The target is peptide deformylase from Alphaproteobacteria.

Target sequence: MAILKIAKMGNEILKQVAEPVVDIAAENIAALAKDMKETLEDIGGNGLAAPQVHVSKRVVVYRITENQIPAGAQMRPLDWRVLVNPVVEPLTEEQNPIWERCLSVPGLHGEVPRFTKIQLRATELDGSEINITASGFHAMLLQHECDHLDGILYPMRMTDMSTLAFNSELGEKGFLIPRDSKEFSD

Starting minibinder sequence: MKYRLTLEYKGKTTVKEGTEEDLSEFLAKIDPALANQSSIFPLGEIFERKSKKDGEWYTLKLEEID

Folding the sequences together gives this model.
């Protein structure tokens, strides 16, 4: 129903630890998730966390469209998923650098070390509990989005700040995300 | 395109092969919450869900058949 405004880096809401959802129905989380999906569809991108739309709650929406799958990755598009109170745990110490962008850090990208395999536990809108054992791009996307719930933006995770750059300085290949395509192959 | 879905539920392993649409129809019979999803999860990943129907966990894994 509504296209929501995006909070940008520097806004206090992006620095807070978001509140857990206690009652999905009473807190009207389905309506929030619908507005977040519509907002993401309008602006573009893979995922959105509620703090980015000025709501300090632990809610993430995401999808992976065919055009957003890194070249060489062996994965299929993923339809919309809504994650309530998600918890991410690494399943490996291995980290690969990933070029990341964020709607809250507009016009920039940077290289971020991310765990290559994770387990995510969450609740869906209908109250069902889920576990996802994710790897590759899917794992990195989930880590990025869940960081917002803890007040973490991707520049705070960068280990080589010299990789932070304006998208306008990269030309066309600046939209090709993986530094090393083997990190998405299985 | 053909896929192999492995379902583990209540101690039983069920393997179903078919198109994405065939498997979506099968999954809707197991858990109606999976109805209308065109893709459940990326290939090779493990997805687990606690069924609202009976409170029992089920496990899904999707593989491409070439």
């Amino acid at each position: 129903m509504a296209i929501l405004k995006i909070a940008k880096m520097g806004n206090e809401i992006l620095k807070q630890v978001a509140e857990p959802v206690v009652d999905i129905a009473a807190e009207n989380i389905a309506a929030l998730a619908k507005d977040m999906k519509e907002t993401l569809e309008d602006i573009g991108g893979n995922g959105l966390a509620a703090p980015q739309v000025h709501v300090s709650k632990r809610v993430v929406v995401y999808r992976i469209t065919e055009n957003q799958i890194p070249a060489g990755a062996q994965m299929r598009p993923l339809d919309w998923r809504v994650l309530v109170n998600p918890v991410v745990e690494p399943l490996t110490e291995e980290q690969n650098p990933i070029w990341e962008r964020c709607l809250s850090v507009p016009g920039l990208h940077g290289e971020v070390p991310r765990f290559t395999k994770i387990q995510l536990r969450a609740t869906e809108l209908d109250g069902s509990e889920i576990n996802i054992t994710a790897s590759g791009f899917h794992a990195m996307l989930l880590q990025h989005e869940c960081d917002h719930l803890d007040g973490i933006l991707y520049p705070m995770r960068m280990t080589d700040m010299s990789t932070l750059a304006f998208n306008s300085e990269l030309g066309e290949k600046g939209f090709l995300i993986p530094r090393d395509s083997k990190e998405f192959s299985d | 395109m053909k896929y192999r879905l492995t379902l583990e539920y209540k101690g039983k392993t069920t393997v179903k092969e078919g198109t994405e649409e065939d498997l979506s129809e099968f999954l809707a019979k197991i858990d109606p919450a999976l109805a209308n999803q065109s893709s459940i999860f990326p290939l090779g990943e493990i997805f687990e869900r606690k069924s609202k129907k009976d409170g029992e966990w089920y496990t899904l894994k999707l593989e491409e058949i070439d």

All structures and binding effects described here come from computation, not from measurement.

## Trial 1: Position 40

Serine in place of the binder's Ile40 gives a predicted gain in affinity, and this design becomes the incumbent. Isoleucine, in the second helix, holds the target's Arg81 only through a backbone hydrogen bond. Serine keeps that bond and adds others to the backbone of target Asp79 and Trp80, while binder Ser38 gains a backbone bond to target Arg76. A small hydroxyl seems well suited to this exposed stretch of target backbone.

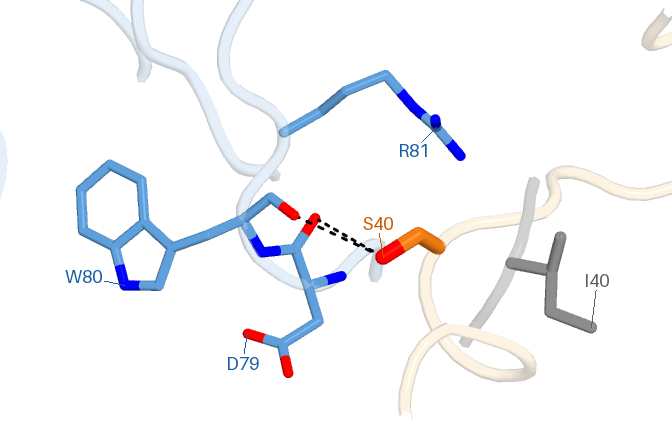
Serine in place of Ile40 beside Asp79, Trp80 and Arg81, with the old side chain gray, the new one orange and target residues blue. Dashes in these pictures mark polar contacts in a single prediction; the text follows the consensus of the predictions, so the two can differ.

## Trial 2: Position 48

Glutamine in place of Glu48 is expected to enhance affinity, and it joins Ser40 in the incumbent. This residue lies on the binder's third strand, which pairs with a target strand. Both versions hydrogen bond to the target's Asn131 through backbone and side chain, and glutamine actually loses some packing there. The contacts do not explain the gain, though shedding a negative charge near the target's Glu129 may help.

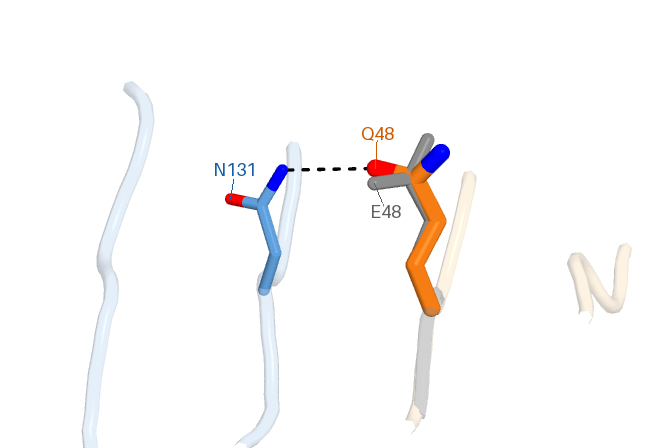
Glutamine in place of Glu48, with the target's Asn131.

## Trial 3: Position 38

With glutamate in place of Ser38, in the second helix, the predicted effect is negative. Serine's backbone hydrogen bond to the target's Arg76 disappears, and glutamate finds no lasting contact. Binder Ser39 also loses its backbone pairing with target Asp79, and Ser40 its bond to Trp80. The long, charged side chain may unsettle this whole segment, so Ser38 stays.

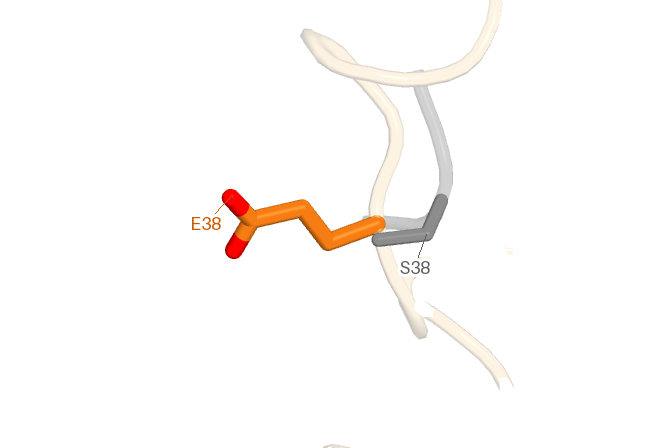
Glutamate in place of Ser38, with no target residue close enough to draw.

## Trial 4: Position 52

Leucine in place of Lys52 leaves predicted affinity about the same, and the incumbent stands. From the loop after the third strand, lysine hydrogen bonds to the backbone of the target's Asp126. Leucine instead rests against Asp126 and Ser128. The trade looks even, suggesting that a positive charge is not essential here.

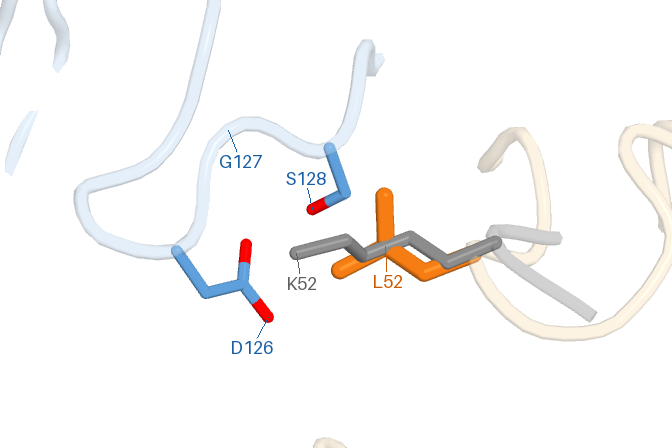
Leucine in place of Lys52, near the target's Asp126, Gly127 and Ser128.

## Trial 5: Position 43

Valine in place of Leu43 brings no clear predicted change and is not kept. In the loop leading into the third strand, either side chain lies against the target's Arg76. Arginine offers a hydrocarbon stem as well as a charge, and the shorter valine apparently covers it well enough.

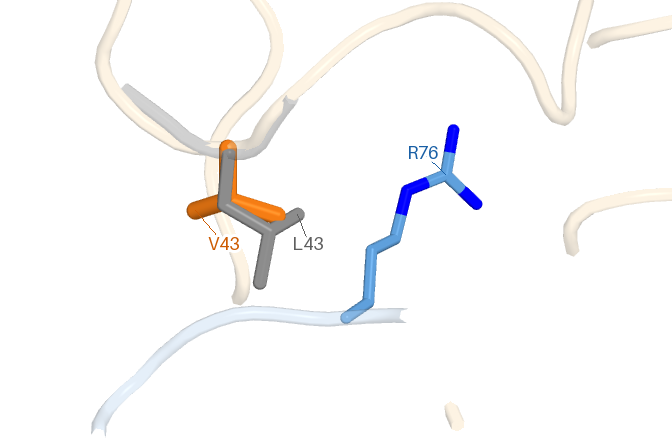
Valine in place of Leu43, with the target's Arg76.

## Trial 6: Position 52

A design with glutamate in place of Lys52 is expected to be a weaker binder, so lysine remains. Glutamate hydrogen bonds to the target's Ser128, but gives up the bond to the Asp126 backbone and puts a negative charge near that aspartate. Binder Ser40 also loses its bond to target Asp79. Since neutral leucine is tolerated, repulsion is a likelier cause than the absence of lysine.

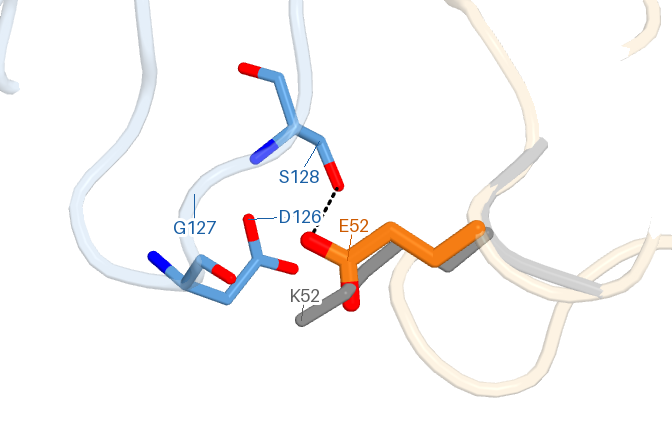
Glutamate in place of Lys52, near the target's Asp126, Gly127 and Ser128.

## Trial 7: Position 43

Tyrosine in place of Leu43 produces a large predicted loss and is dropped. The ring extends leucine's contact with the target's Arg76 to Gln74 and Met75, but binder Ser40 loses its hydrogen bonds to the backbone of Asp79 and Trp80. With leucine and valine both acceptable, the bulkier ring probably pushes the neighboring segment out of position.

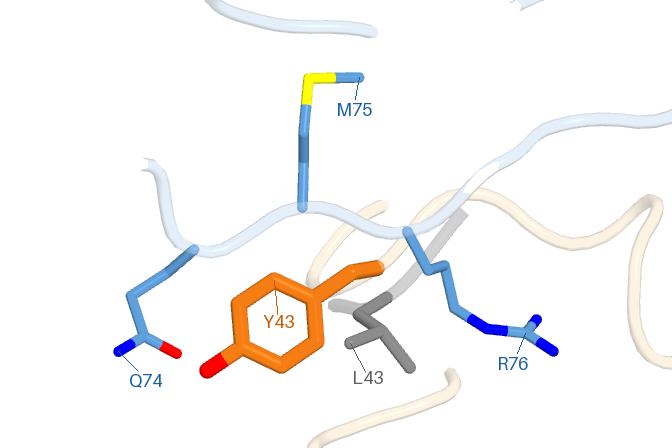
Tyrosine in place of Leu43, with the target's Gln74, Met75 and Arg76.

## Trial 8: Position 46

The predicted effect of threonine in place of Ile46 is neutral, and the incumbent keeps isoleucine. Both residues pair with the target's Thr133 through backbone hydrogen bonding in the third strand. Both also branch at the beta carbon, a shape that favors strands, which may be why they are interchangeable.

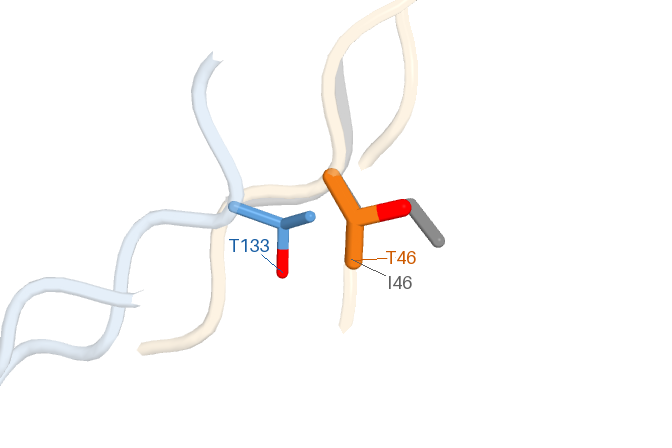
Threonine in place of Ile46, with the target's Thr133.

## Trial 9: Position 38

Valine in place of Ser38 yields a predicted gain and enters the incumbent alongside Ser40 and Gln48. Like serine, it reaches the target's Arg76 only through a backbone hydrogen bond. Elsewhere, binder Gln48 now packs against target Asn131, while Ser40 loses its backbone bond to Arg81. These shifts offer no clear explanation. Given the glutamate result, a compact, uncharged residue may help the helix sit well.

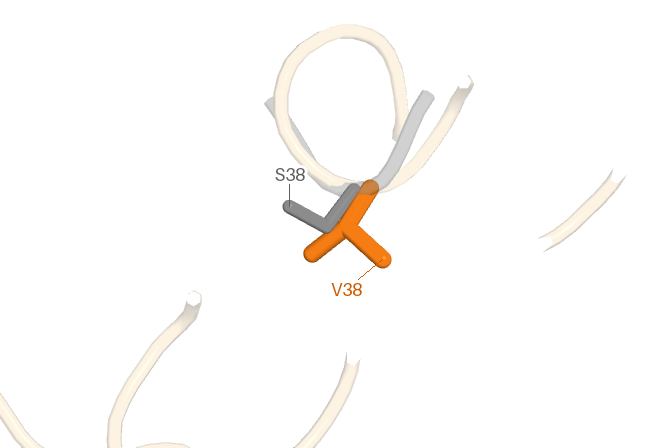
Valine in place of Ser38, with no target residue near enough to show.

## Trial 10: Position 45

Threonine in place of Glu45 is expected to leave affinity essentially unchanged, so it is not adopted. From its loop, glutamate lies against the target's Ala134 and His138 and hydrogen bonds to His138 and the Ser135 backbone. Threonine instead touches Thr133 and bonds to its backbone. Binder Gln37 and Ser40 gain contacts with target Arg81, while Pro42 and Arg49 lose some packing. The changes appear to cancel.

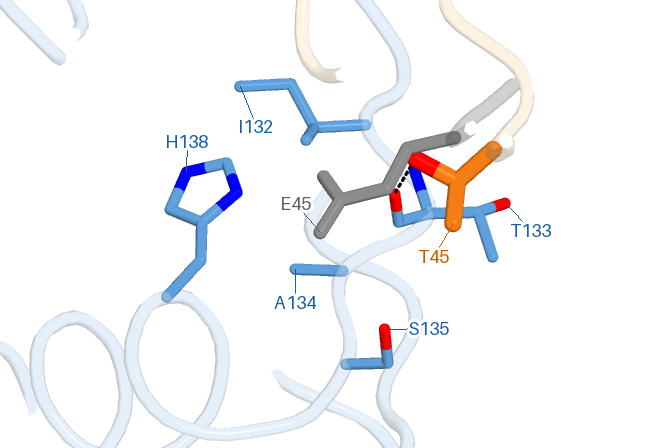
Threonine in place of Glu45, with the target's Ile132, Thr133, Ala134, Ser135 and His138.

## Trial 11: Position 42

Leucine in place of Pro42 is expected to reduce affinity sharply, and proline stays. Leucine preserves this loop residue's packing against the target's Leu78 and His138 and also reaches Met75. However, binder Ser39 and Ser40 lose hydrogen bonds to target Asp79, even as Gln37 and Ser40 gain bonds to Arg81. Proline's rigid ring probably shapes the loop in a way that extra hydrophobic contact cannot replace.

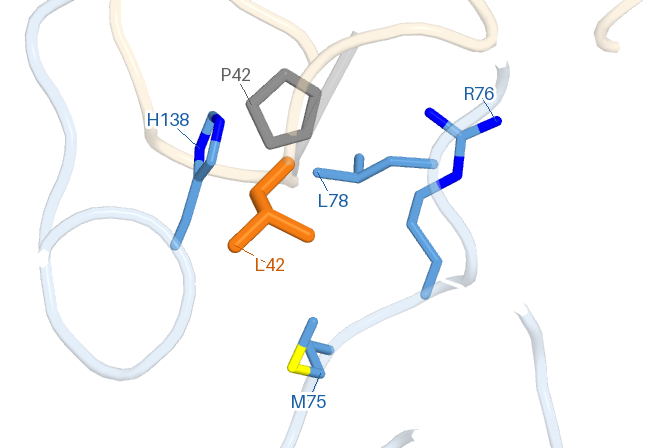
Leucine in place of Pro42, with the target's Met75, Arg76, Leu78 and His138.

## Trial 12: Position 50

Aspartate in place of Lys50 leads to a predicted loss and is set aside. Backbone pairing and packing with the target's Glu129 survive on the third strand, but lysine's salt bridge to it is gone. As in the previous trial, the second helix trades bonds to Asp79 for bonds to Arg81, and Gln48 also loses its packing against Asn131. Facing an acid with another acid is the most plausible cost.

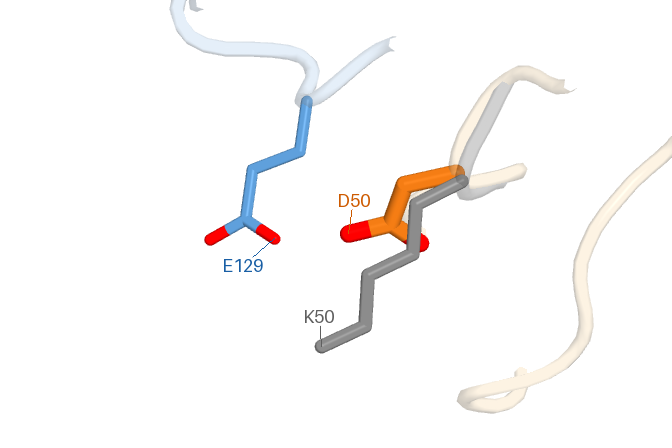
Aspartate in place of Lys50, with the target's Glu129.

## Trial 13: Position 41

With leucine in place of Phe41, predicted affinity holds steady, as does the incumbent. This loop residue hydrogen bonds to the target's Arg76 through its backbone, which leucine does equally well. Binder Gln37 adds a bond to target Arg81 without evident benefit. The aromatic ring seems dispensable.

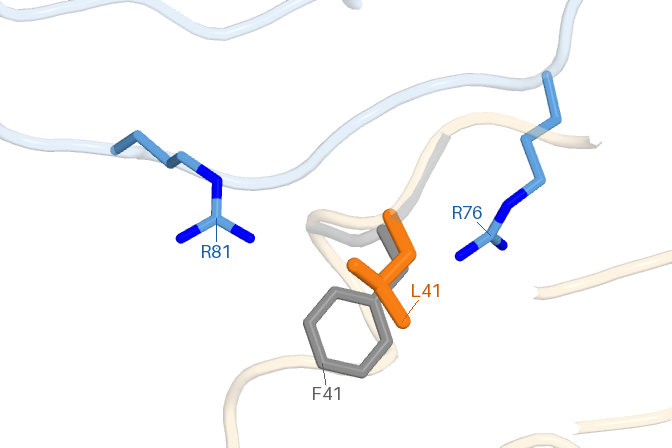
Leucine in place of Phe41, with the target's Arg76 and Arg81.

## Trial 14: Position 45

For methionine in place of Glu45, the predicted effect is negative, and glutamate is retained. Methionine lies against the target's Thr133 and Ala134 but loses the hydrogen bonds to Ser135 and His138. Threonine finds a substitute bond and methionine does not, so this site appears to need a polar partner, though not necessarily a charged one.

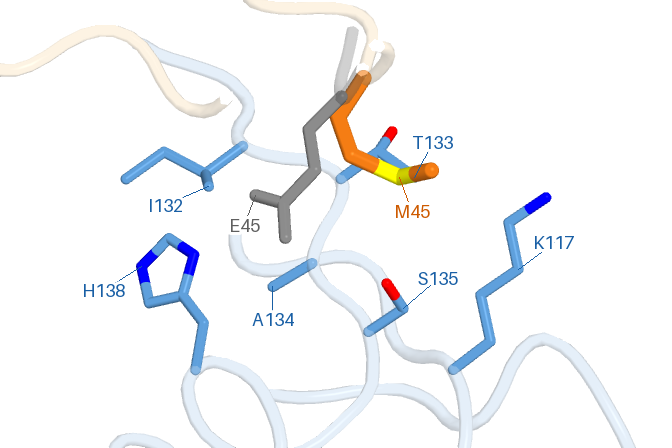
Methionine in place of Glu45, with the target's Lys117, Ile132, Thr133, Ala134, Ser135 and His138.

## Trial 15: Position 3

Phenylalanine in place of Tyr3 shows neither a predicted gain nor a loss, and is not carried forward. Tyrosine reaches from the binder's first strand to rest against the target's Arg76. Without the hydroxyl, the ring only grazes that residue, suggesting that this contact contributes little.

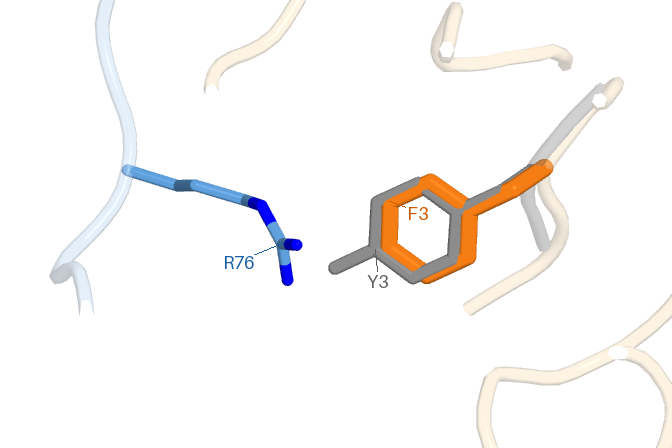
Phenylalanine in place of Tyr3, with the target's Arg76.

## Trial 16: Position 32

Tyrosine in place of Pro32 makes no appreciable difference to predicted affinity, so the incumbent is unchanged. Neither residue makes sustained contact with the target from this part of the second helix, which likely explains why such different side chains fare alike.

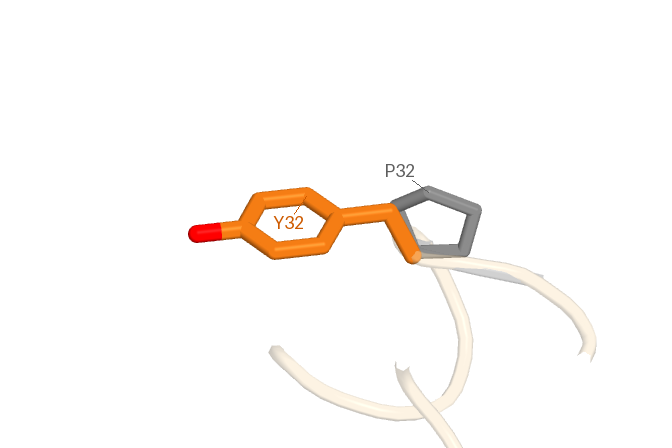
Tyrosine in place of Pro32, with no target residue within drawing range.

## Trial 17: Position 40

A design with lysine in place of Ser40 is expected to bind about as well as the incumbent, which keeps serine. The hydrogen bonds to the backbone of target Asp79 and Trp80 vanish. In exchange, lysine lies along Asp79 and Arg81 and restores the backbone bond to Arg81, while binder Gln37 bonds to Arg81 and Ser39 packs against Asp79. This patch seems to accept more than one polar arrangement.

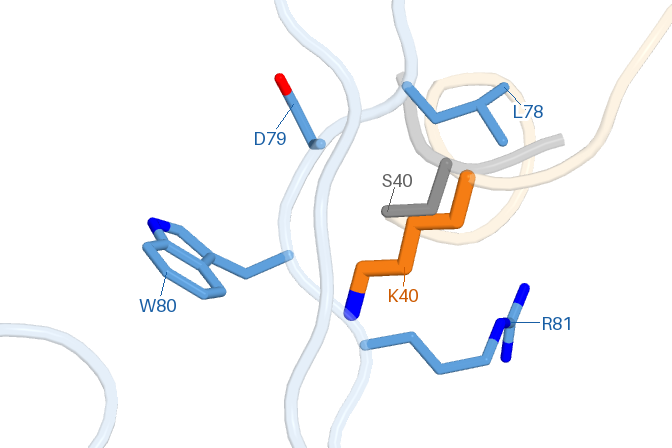
Lysine in place of Ser40, with the target's Leu78, Asp79, Trp80 and Arg81.

## What this target wants

The best design overall comes from trial 9 and carries Val38, Ser40 and Gln48. It is expected to be a much stronger binder than the starting design, and its interface is modelled with confidence.

Final sequence: MKYRLTLEYKGKTTVKEGTEEDLSEFLAKIDPALANQVSSFPLGEIFQRKSKKDGEWYTLKLEEID

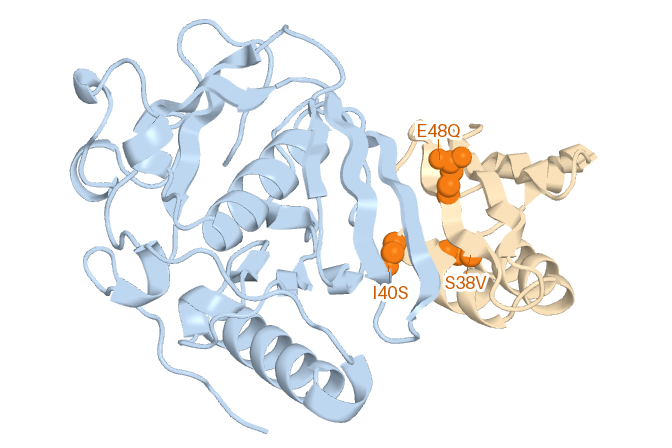
The final complex, with the target pale blue, the binder pale orange and the side chains that differ from the start as orange spheres.

The predictions favor a binder strand, residues 46 to 50, paired with the target's Glu129 to Thr133. Position 46 takes isoleucine or threonine, glutamine is preferred to glutamate at 48, and lysine suits 50. Binder Phe47 and Trp57 pack against this region, and Arg49 forms salt bridges with target Glu124 and Asp126, though none of the three is varied here.

Against the target's Arg76 to Arg81, the predictions favor a compact, uncharged residue at binder position 38, ideally valine, and serine or lysine at 40. The following loop does best with proline at 42, a modest aliphatic side chain at 43 and a hydrogen-bonding one at 45. Positions 3, 32 and 41 tolerate the substitutions tried.

The choices to avoid are acidic residues at 38, 50 and 52, and methionine at 45. The largest predicted losses come from leucine at 42 and tyrosine at 43, both of which touch more of the target while the neighboring hydrogen bonds to Asp79 give way.